Side-chain substitutions in a minibinder against a GCN5-related N-acetyltransferase

An arginine at the head of an Arg-Gly-Arg-Gly loop marked the binding site on the target, a GCN5-related N-acetyltransferase from Ferrimonas balearica. The binder was a three-helix protein of 82 residues. All structures and binding outcomes here were computed, not measured.

Target sequence: MKQPTTEHAGLRRATKSDLPALLALEQACFGHHSYPDFFFRQALDCWGDQLWLAEQNGEVLGYLLMAPGQQQEGWILALAVAEAARGRGLARSLLNQALSEAKRYACLKLTVDPANTAALALYQSLGFDTVDQEPDYFGPGQARLVLAWTP

Starting binder sequence: SDEDSDEEHDILYEKFEKLAEETFKKLAEIGDLDLEVMALDTIKAFKKKYPDLLSAKYSDKETDEILDALFYYFLDSAVRRQ

Backbone model:
């Protein structure tokens, strides 16, 4: 299998000046399921050193937000790749950046819809294992698997 | 046009995605998932099920590049939340 070219796309931390591009990317990827705008503004103040962007030629192509949880856990709260930038392996690149940063935590966790086969394939290939299953994580019938990666 | 190319990509991706999901289910039962094995098995399944879909327009090398890109498109779409 040939690896896709990710030449010219770079990873960097977000700043406040990136907020309009982040909001636009979130809206384009998730529509009415987007995080609210204020979430990203506060994420920049609270966890700005853990908000990573994929960028090419000044355009934000994807992002990953990691944040501290309880008991020395880290959590991936969000990960997105713009539709036009898909096919380049940017999701894996962003996750590898998160794994390199996760050494500050006892483990890195995330939730995933059990029906999201692509996400499960990606996370499991990077060494995430299922550690819990909650049938009503975000409310009745909204099942999630909890996956964890240990340094 | 660019719109026709996007529609062709969407049709190809829909077919590829189903095979990628089937391949994942088979490999997940075995244990640790290997993305290169998953990619190769999905591509092999695609070529078997749709042997003429790409070969009329593309060389073998171009076909492999297209299918590799579809696999990474599948992975890059995986990260949608909620």
């Amino acid at each position: 299998m040939k690896q896709p070219t990710t030449e010219h796309a770079g990873l960097r931390r977000a700043t406040k000046s990136d907020l309009p591009a982040l909001l636009a990317l979130e809206q384009a990827c998730f529509g009415h399921h987007s995080y609210p705008d204020f979430f990203f503004r506060q994420a920049l103040d609270c966890w700005g050193d853990q908000l990573w962007l994929a960028e090419q030629n000044g355009e934000v192509l994807g992002y990953l937000l990691m944040a501290p949880g309880q008991q020395q856990e880290g959590w991936i709260l969000a990960l997105a790749v713009a539709e036009a930038a898909r096919g380049r392996g940017l999701a894996r690149s962003l996750l590898n950046q998160a794994l390199s940063e996760a050494k500050r935590y006892a483990c890195l966790k995330l939730t995933v819809d059990p029906a999201n086969t692509a996400a499960l394939a990606l996370y499991q290939s990077l060494g995430f294992d299922t550690v819990d299953q909650e049938p009503d994580y975000f409310g009745p019938g909204q099942a999630r698997l909890v996956l964890a990666w240990t340094p | 046009s660019d719109e026709d190319s996007d529609e062709e990509h969407d049709i190809l991706y829909e077919k590829f995605e189903k095979l990628a999901e089937e391949t994942f289910k088979k490999l997940a039962e075995i244990g640790d998932l290997d993305l290169e094995v998953m990619a190769l098995d999905t591509i092999k399944a695609f070529k078997k099920k749709y042997p003429d879909l790409l070969s009329a327009k593309y060389s073998d090398k171009e076909t492999d590049e297209i299918l590799d890109a579809l696999f990474y498109y599948f992975l890059d779409s995986a990260v949608r939340r909620q």

At the start, the binder's third helix lay against this loop, with Tyr73, Asp76 and Ser77 around target Arg86. Binder Phe24, Leu35 and Phe74 met the target helix spanning Thr117 to Ser125, and the binder's C-terminal tail reached toward target Phe30. Each variant was made from the best design so far.

1. The first variant changed leucine 35 to tyrosine and phenylalanine 74 to arginine, and predicted binding suffered greatly. Leu35, in the second helix, had rested on target Ser125, and Phe74, in the third, on target Thr117 and Ala118. The variant could not be placed reliably on the target. Added bulk or a buried charge may have been responsible, and the starting design was retained.

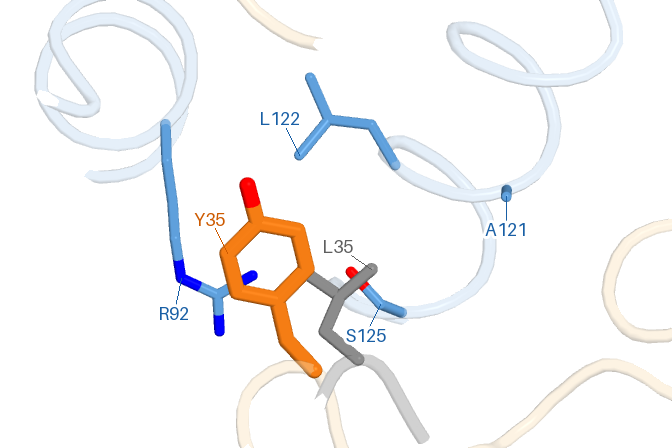
Leucine 35 to tyrosine, with the old side chain gray, the new one orange, and target Arg92, Ala121, Leu122 and Ser125 blue. Only one of the repeated predictions is pictured each time, with dashes for its possible hydrogen bonds; the text counts only contacts that most of the models share.

2. Changing tyrosine 72 to aspartate, in the third helix, was computed to be beneficial. The tyrosine had covered target Gly87, Gly89 and Arg92 and hydrogen-bonded to that arginine, whereas the aspartate touched only Gly87. Contacts alone did not explain the gain, but a small acidic group may have suited the arginine-rich surroundings. Asp72 was carried forward.

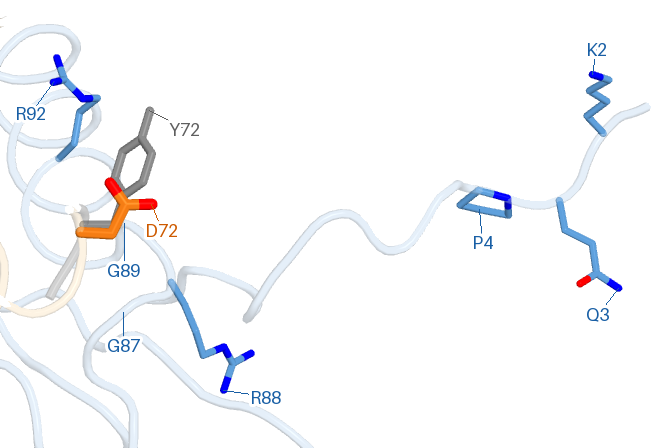
Tyrosine 72 to aspartate, near target Gly87, Arg88, Gly89 and Arg92.

3. With alanine 28 changed to asparagine and valine 79 to leucine, predicted affinity came out behind the best design so far. In the first helix, Asn28 lost the alanine's contact with target Thr117. In the tail, the valine had met target Leu79 and Ala91, but the longer leucine lay against target Phe30, Ala80 and Arg86. Either change could have been costly, and neither was kept.

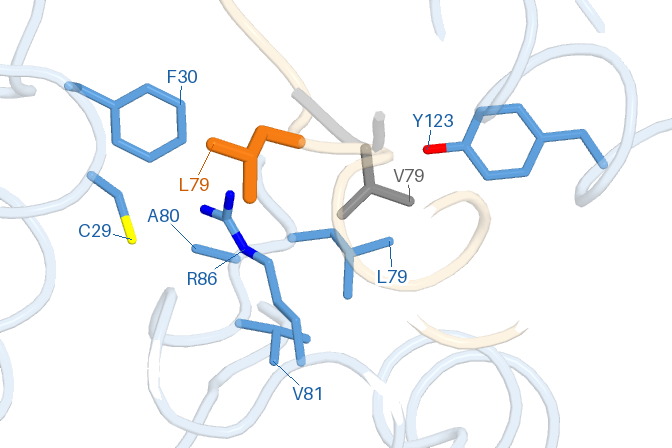
Valine 79 to leucine, among target Phe30, Leu79, Ala80 and Arg86.

4. On changing leucine 35 to isoleucine, tyrosine 73 to isoleucine and arginine 80 to valine, modelled binding suffered. Both isoleucines kept their predecessors' partners, and Val80 settled against target Cys29, Phe30, Ala80 and Val81. However, binder Asp76 lost its hydrogen bonds to the backbone of target Arg88 and Gly89, which may have outweighed the added nonpolar contact. The set was dropped.

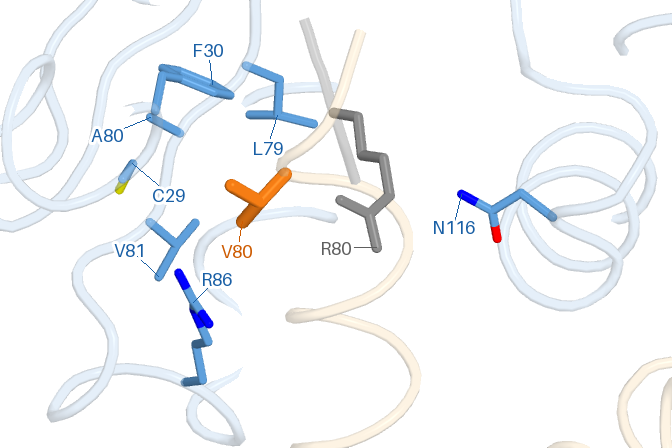
Arginine 80 to valine, beside target Cys29, Phe30, Ala80 and Val81.

5. The combination of phenylalanine 24 to lysine, tyrosine 73 to glutamate and arginine 80 to histidine was predicted to be inconsequential. Lys24, in the first helix, gained a hydrogen bond to target Gln124, Glu73 stayed on target Arg86, and His80 bonded to target Tyr123. The binder also shifted, and its Ala78 lost a backbone hydrogen bond to target Asn116. Gains and losses apparently cancelled, and nothing was adopted.

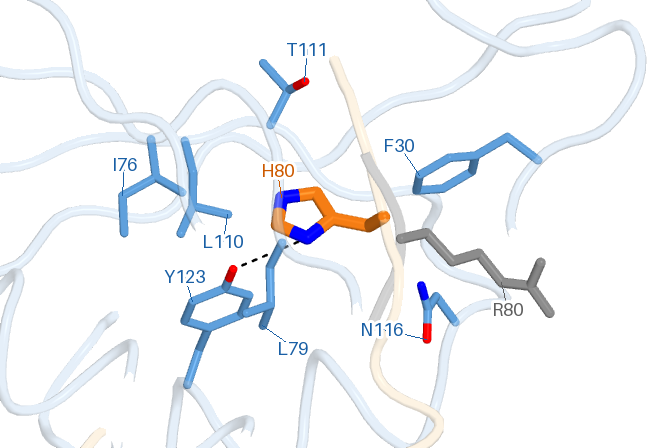
Arginine 80 to histidine, with target Leu79, Asn116 and Tyr123.

6. After alanine 69 was changed to glutamine, tyrosine 73 to asparagine and aspartate 76 to asparagine, computed affinity fell far behind. Asp76 had hydrogen-bonded to the target backbone from Gly87 through Ala91. Asn76 bonded to the backbone of target Val81 instead, and the binder moved, although Gln69 and Asn73 both reached target Arg86. A cradle of backbone NH groups suits a carboxylate better than a neutral amide, so position 76 was the likeliest cause, though it was not tested alone. All were discarded.

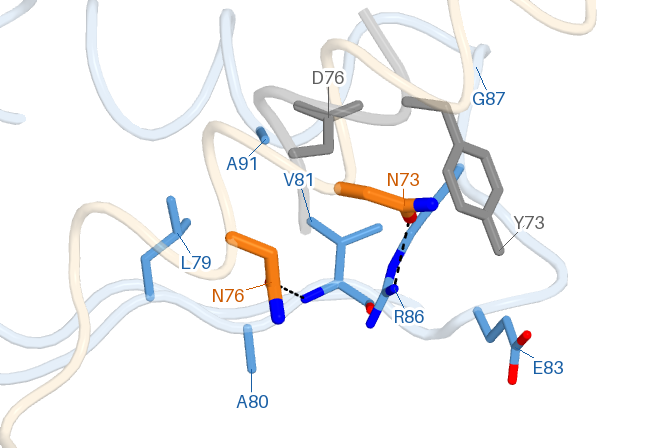
Aspartate 76 to asparagine and tyrosine 73 to asparagine, near target Val81, Arg86, Gly87 and Ala91.

7. When phenylalanine 74 was changed to proline, predicted binding suffered severely. The ring had leaned on target Ala118, and the variant gave no dependable model of the complex. Proline cannot donate a helical backbone hydrogen bond, so it probably distorted the helix carrying Asp76 as well as removing the ring. Phe74 stayed.

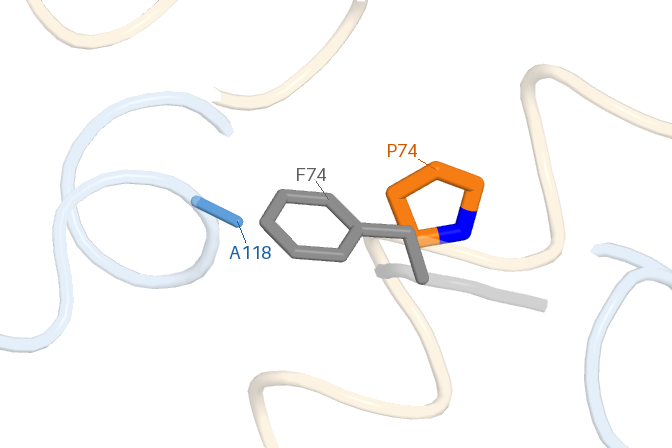
Phenylalanine 74 to proline, next to target Ala118.

8. For lysine 25 to glutamate, valine 79 to asparagine and arginine 81 to asparagine, the computed verdict was neutral. Position 25, in the first helix, made no lasting target contact in either form. As the binder shifted, Asn79 found a hydrogen bond to the backbone of target Val81, while Asn81 lost the arginine's backbone bond to target Arg144. This seemingly even trade was not kept.

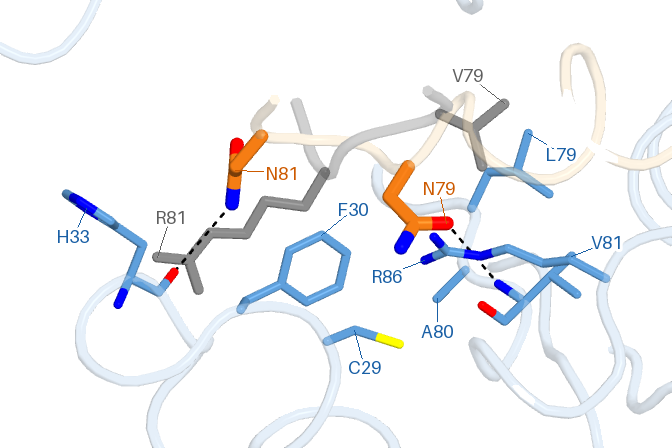
Valine 79 to asparagine and arginine 81 to asparagine, with target Phe30, His33, Ala80 and Val81.

9. With arginine 80 changed to isoleucine and arginine 81 to tyrosine, expected affinity came out even. Ile80 touched target Ala80, and Tyr81 exchanged the bond to target Arg144 for bonds to the backbone of target Ile76 and Leu79. Binder Asp76 meanwhile lost part of its hold on the target loop, perhaps offsetting the new tail contacts. The best design so far stood.

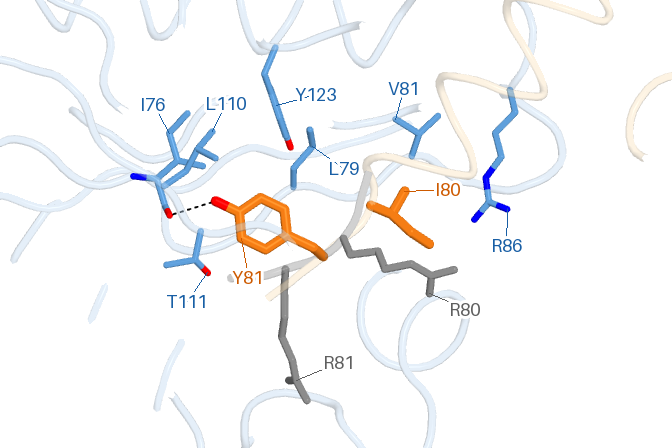
Arginine 81 to tyrosine and arginine 80 to isoleucine, among target Ile76, Leu79 and Val81.

10. On changing valine 79 to glycine and arginine 81 to asparagine, predicted binding improved. Glycine gave up the valine's packing against target Leu79 and Ala91, while Asn81 preserved the backbone bond to target Arg144. Elsewhere, binder Glu21 and Phe74 gained contact with target Thr117. A more flexible tail may have let the helices seat better, but neither substitution was isolated. Both were carried forward.

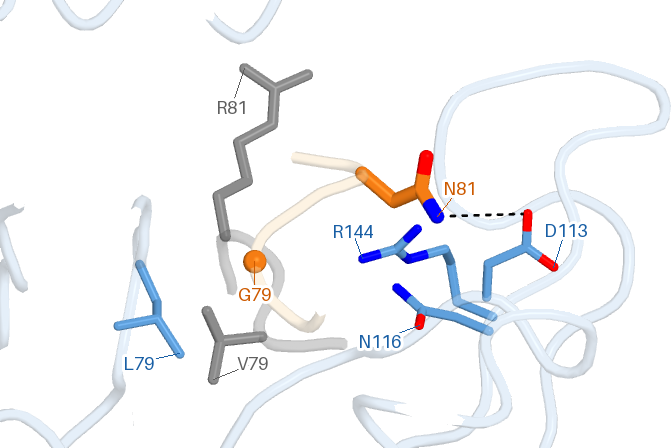
Arginine 81 to asparagine and valine 79 to glycine, near target Leu79, Asn116 and Arg144, with the old binder overlaid on the new pose.

11. Changing aspartate 2 to tryptophan was computed to be inconsequential. Neither residue at this N-terminal position engaged the target steadily, so the large ring presumably had nothing to bury itself against. Asp2 remained.

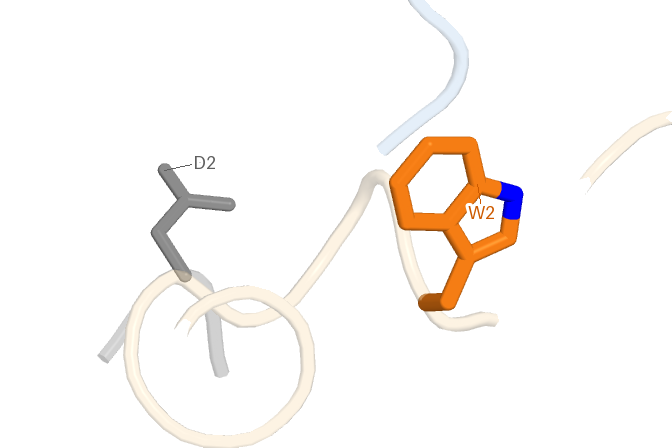
Aspartate 2 to tryptophan, with the old binder overlaid on the new pose and no target residue near enough to draw.

12. The predicted affinity of the glycine 79 to glutamate variant came out behind the best design so far. Glycine had only grazed target Leu79 and Asn116, whereas glutamate lay against target Phe30 and formed a salt bridge with target Arg86. These contacts may not have repaid the cost of stripping water from a charge and restricting the backbone. Gly79 was retained.

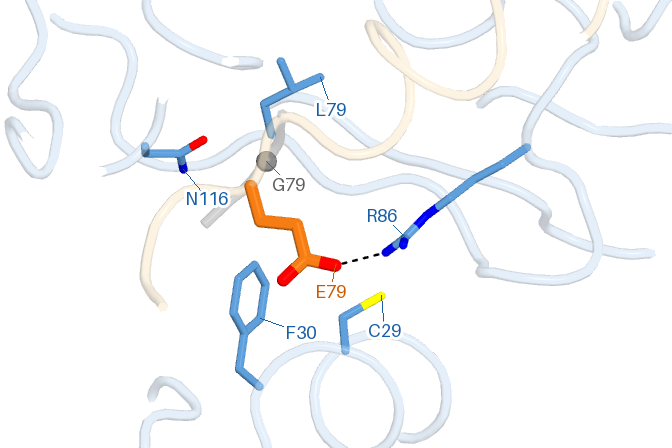
Glycine 79 to glutamate, beside target Phe30, Arg86 and Asn116.

13. When glycine 79 was changed to phenylalanine and glutamine 82 to methionine, modelled binding suffered. The ring lodged among target Ile76, Leu79, Leu95 and Tyr123, and the terminal residue traded contact with target Ala78 for a backbone bond to target Arg144. The binder shifted, and its Phe24 left target Thr117 and Leu120. Accommodating the ring may have displaced the helices, and the pair was dropped.

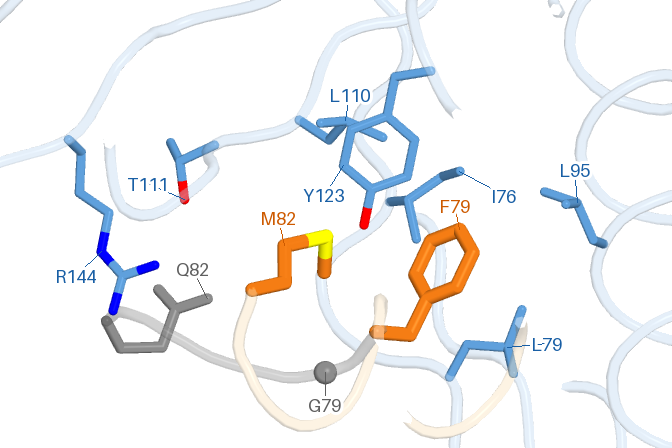
Glutamine 82 to methionine and glycine 79 to phenylalanine, near target Ile76, Leu95, Tyr123 and Arg144, with the old binder overlaid on the new pose.

14. Together, aspartate 4 to leucine, phenylalanine 24 to tyrosine and alanine 69 to tyrosine were predicted to be beneficial. Tyr24 kept the ring's contacts with target Thr117, Leu120, Ala121 and Gln124 and added a hydrogen bond to that glutamine. Tyr69, in the third helix, rested on target Gly87, which alanine had scarcely reached, while position 4 stayed out of the interface. The tyrosines were the plausible contributors, although their effects could not be separated. All three were carried forward.

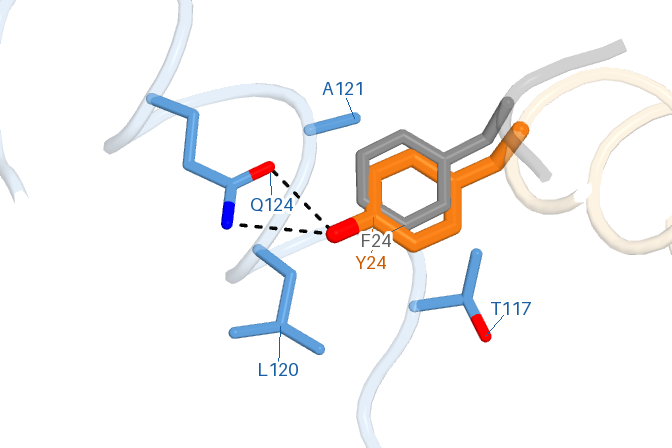
Phenylalanine 24 to tyrosine, against target Thr117, Leu120, Ala121 and Gln124.

15. With glutamine 82 alone changed to methionine, computed affinity came out even. The glutamine had touched target His33, whereas methionine only brushed target Tyr35, Phe138 and nearby residues. This tolerance suggested that Phe79 had been the costlier substitution in variant 13. Gln82 stayed.

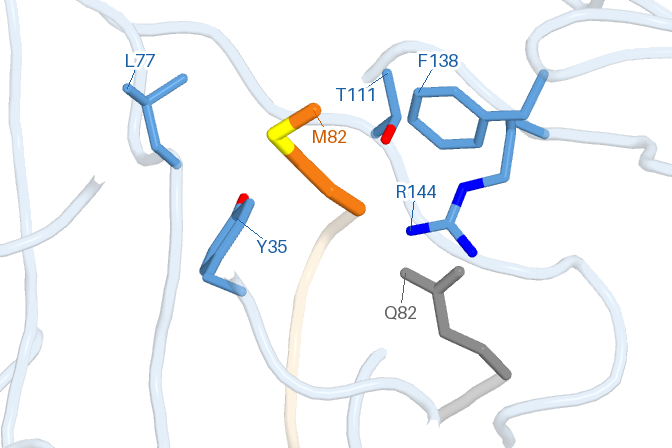
Glutamine 82 to methionine, near target Tyr35, Leu77, Phe138 and Arg144, with the old binder overlaid on the new pose.

16. On changing phenylalanine 74 to tryptophan and glycine 79 to alanine, predicted binding was essentially unaffected. Trp74 kept target Thr117 and Ala118 and extended to target Ala121, which binder Leu33 and Leu35 no longer touched. Ala79 lost the glycine's backbone bond to target Asn116. A larger aromatic ring and an added methyl group thus appeared tolerable together, but they were not adopted.

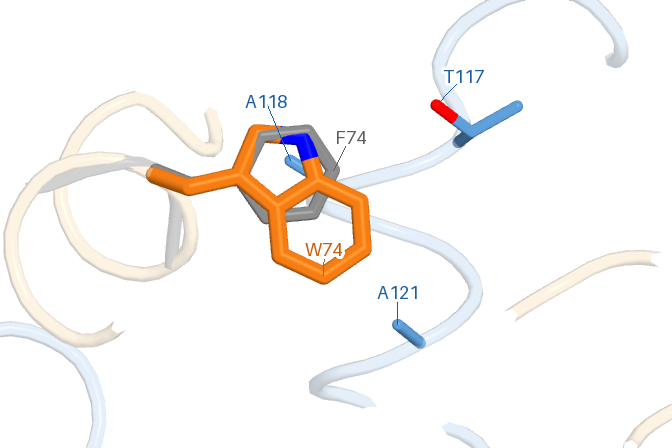
Phenylalanine 74 to tryptophan, with target Thr117, Ala118 and Ala121.

17. The pairing of leucine 35 to valine with alanine 78 to serine was computed to be detrimental. Leucine had spanned target Ala121 and Ser125, but the shorter valine hardly reached the surface. Ser78, just beyond the third helix, kept target Ala118 and Ala119 and added target Leu122, placing a hydroxyl among nonpolar groups. Either lost reach or buried polarity could have explained the result, and neither substitution was kept.

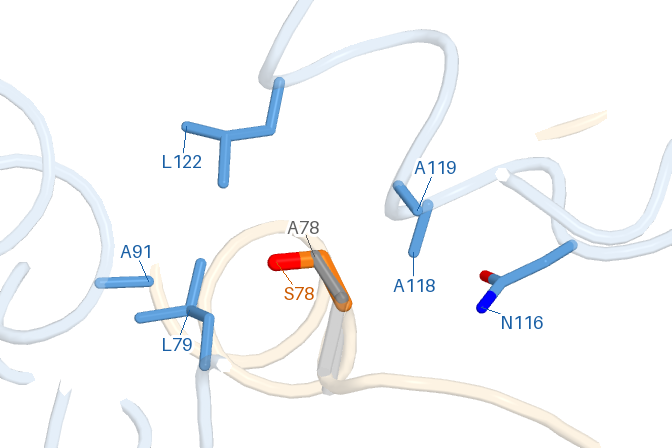
Alanine 78 to serine, among target Ala118, Ala119 and Leu122.

18. The expected affinity of the serine 77 to aspartate variant came out level with the best design so far. At the end of the third helix, aspartate kept the serine's contact with target Arg86 and added a salt bridge to it. Competition from water often leaves such ion pairs with little net value, as may have happened here. Ser77 remained.

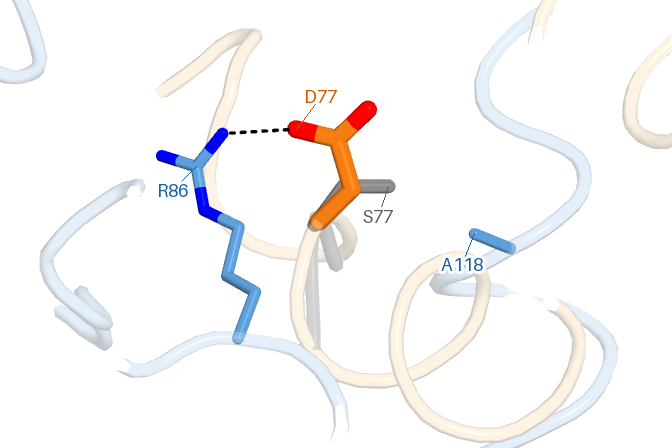
Serine 77 to aspartate, near target Arg86 and Ala118.

The best design overall was variant 14, which was predicted to bind far better than the start and had a confidently modelled interface. It differed from the start in carrying Leu4, Tyr24, Tyr69, Asp72, Gly79 and Asn81.

Final binder sequence: SDELSDEEHDILYEKFEKLAEETYKKLAEIGDLDLEVMALDTIKAFKKKYPDLLSAKYSDKETDEILDYLFDYFLDSAGRNQ

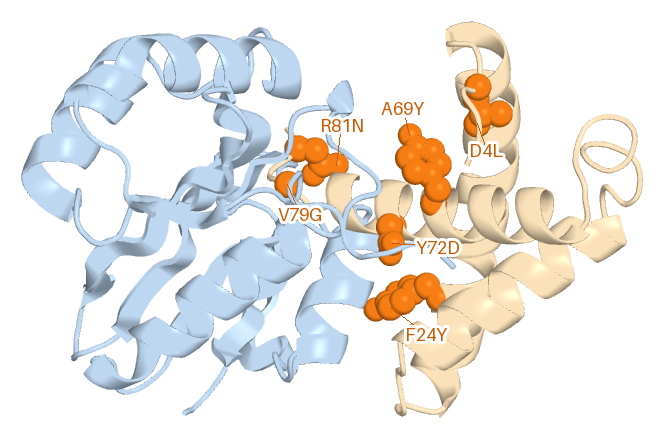
The whole final complex, with the target pale blue, the binder pale orange and side chains that differ from the start shown as orange spheres.

The predictions favored a binder that held two neighbouring surfaces. At the target's arginine-glycine loop, they favored an aspartate at binder position 76 to accept backbone hydrogen bonds, aspartate over tyrosine at 72, and a design with Tyr69 and Tyr73 resting on target Gly87 and Arg86. Along the target helix from Thr117 to Ser125, they favored an aromatic ring at binder position 74, leucine at 35, alanine at 78, and a side chain at 24 able both to pack and to hydrogen-bond with target Gln124. Several of these preferences were inferred from combined substitutions.

In the tail, the predictions favored glycine at binder position 79 and tolerated alanine, while positions 80 to 82 accepted varied chemistry. They argued against proline within the third helix, glutamate or a large nonpolar residue at 79, and any added contact gained at the expense of Asp76 or the packing on the target helix.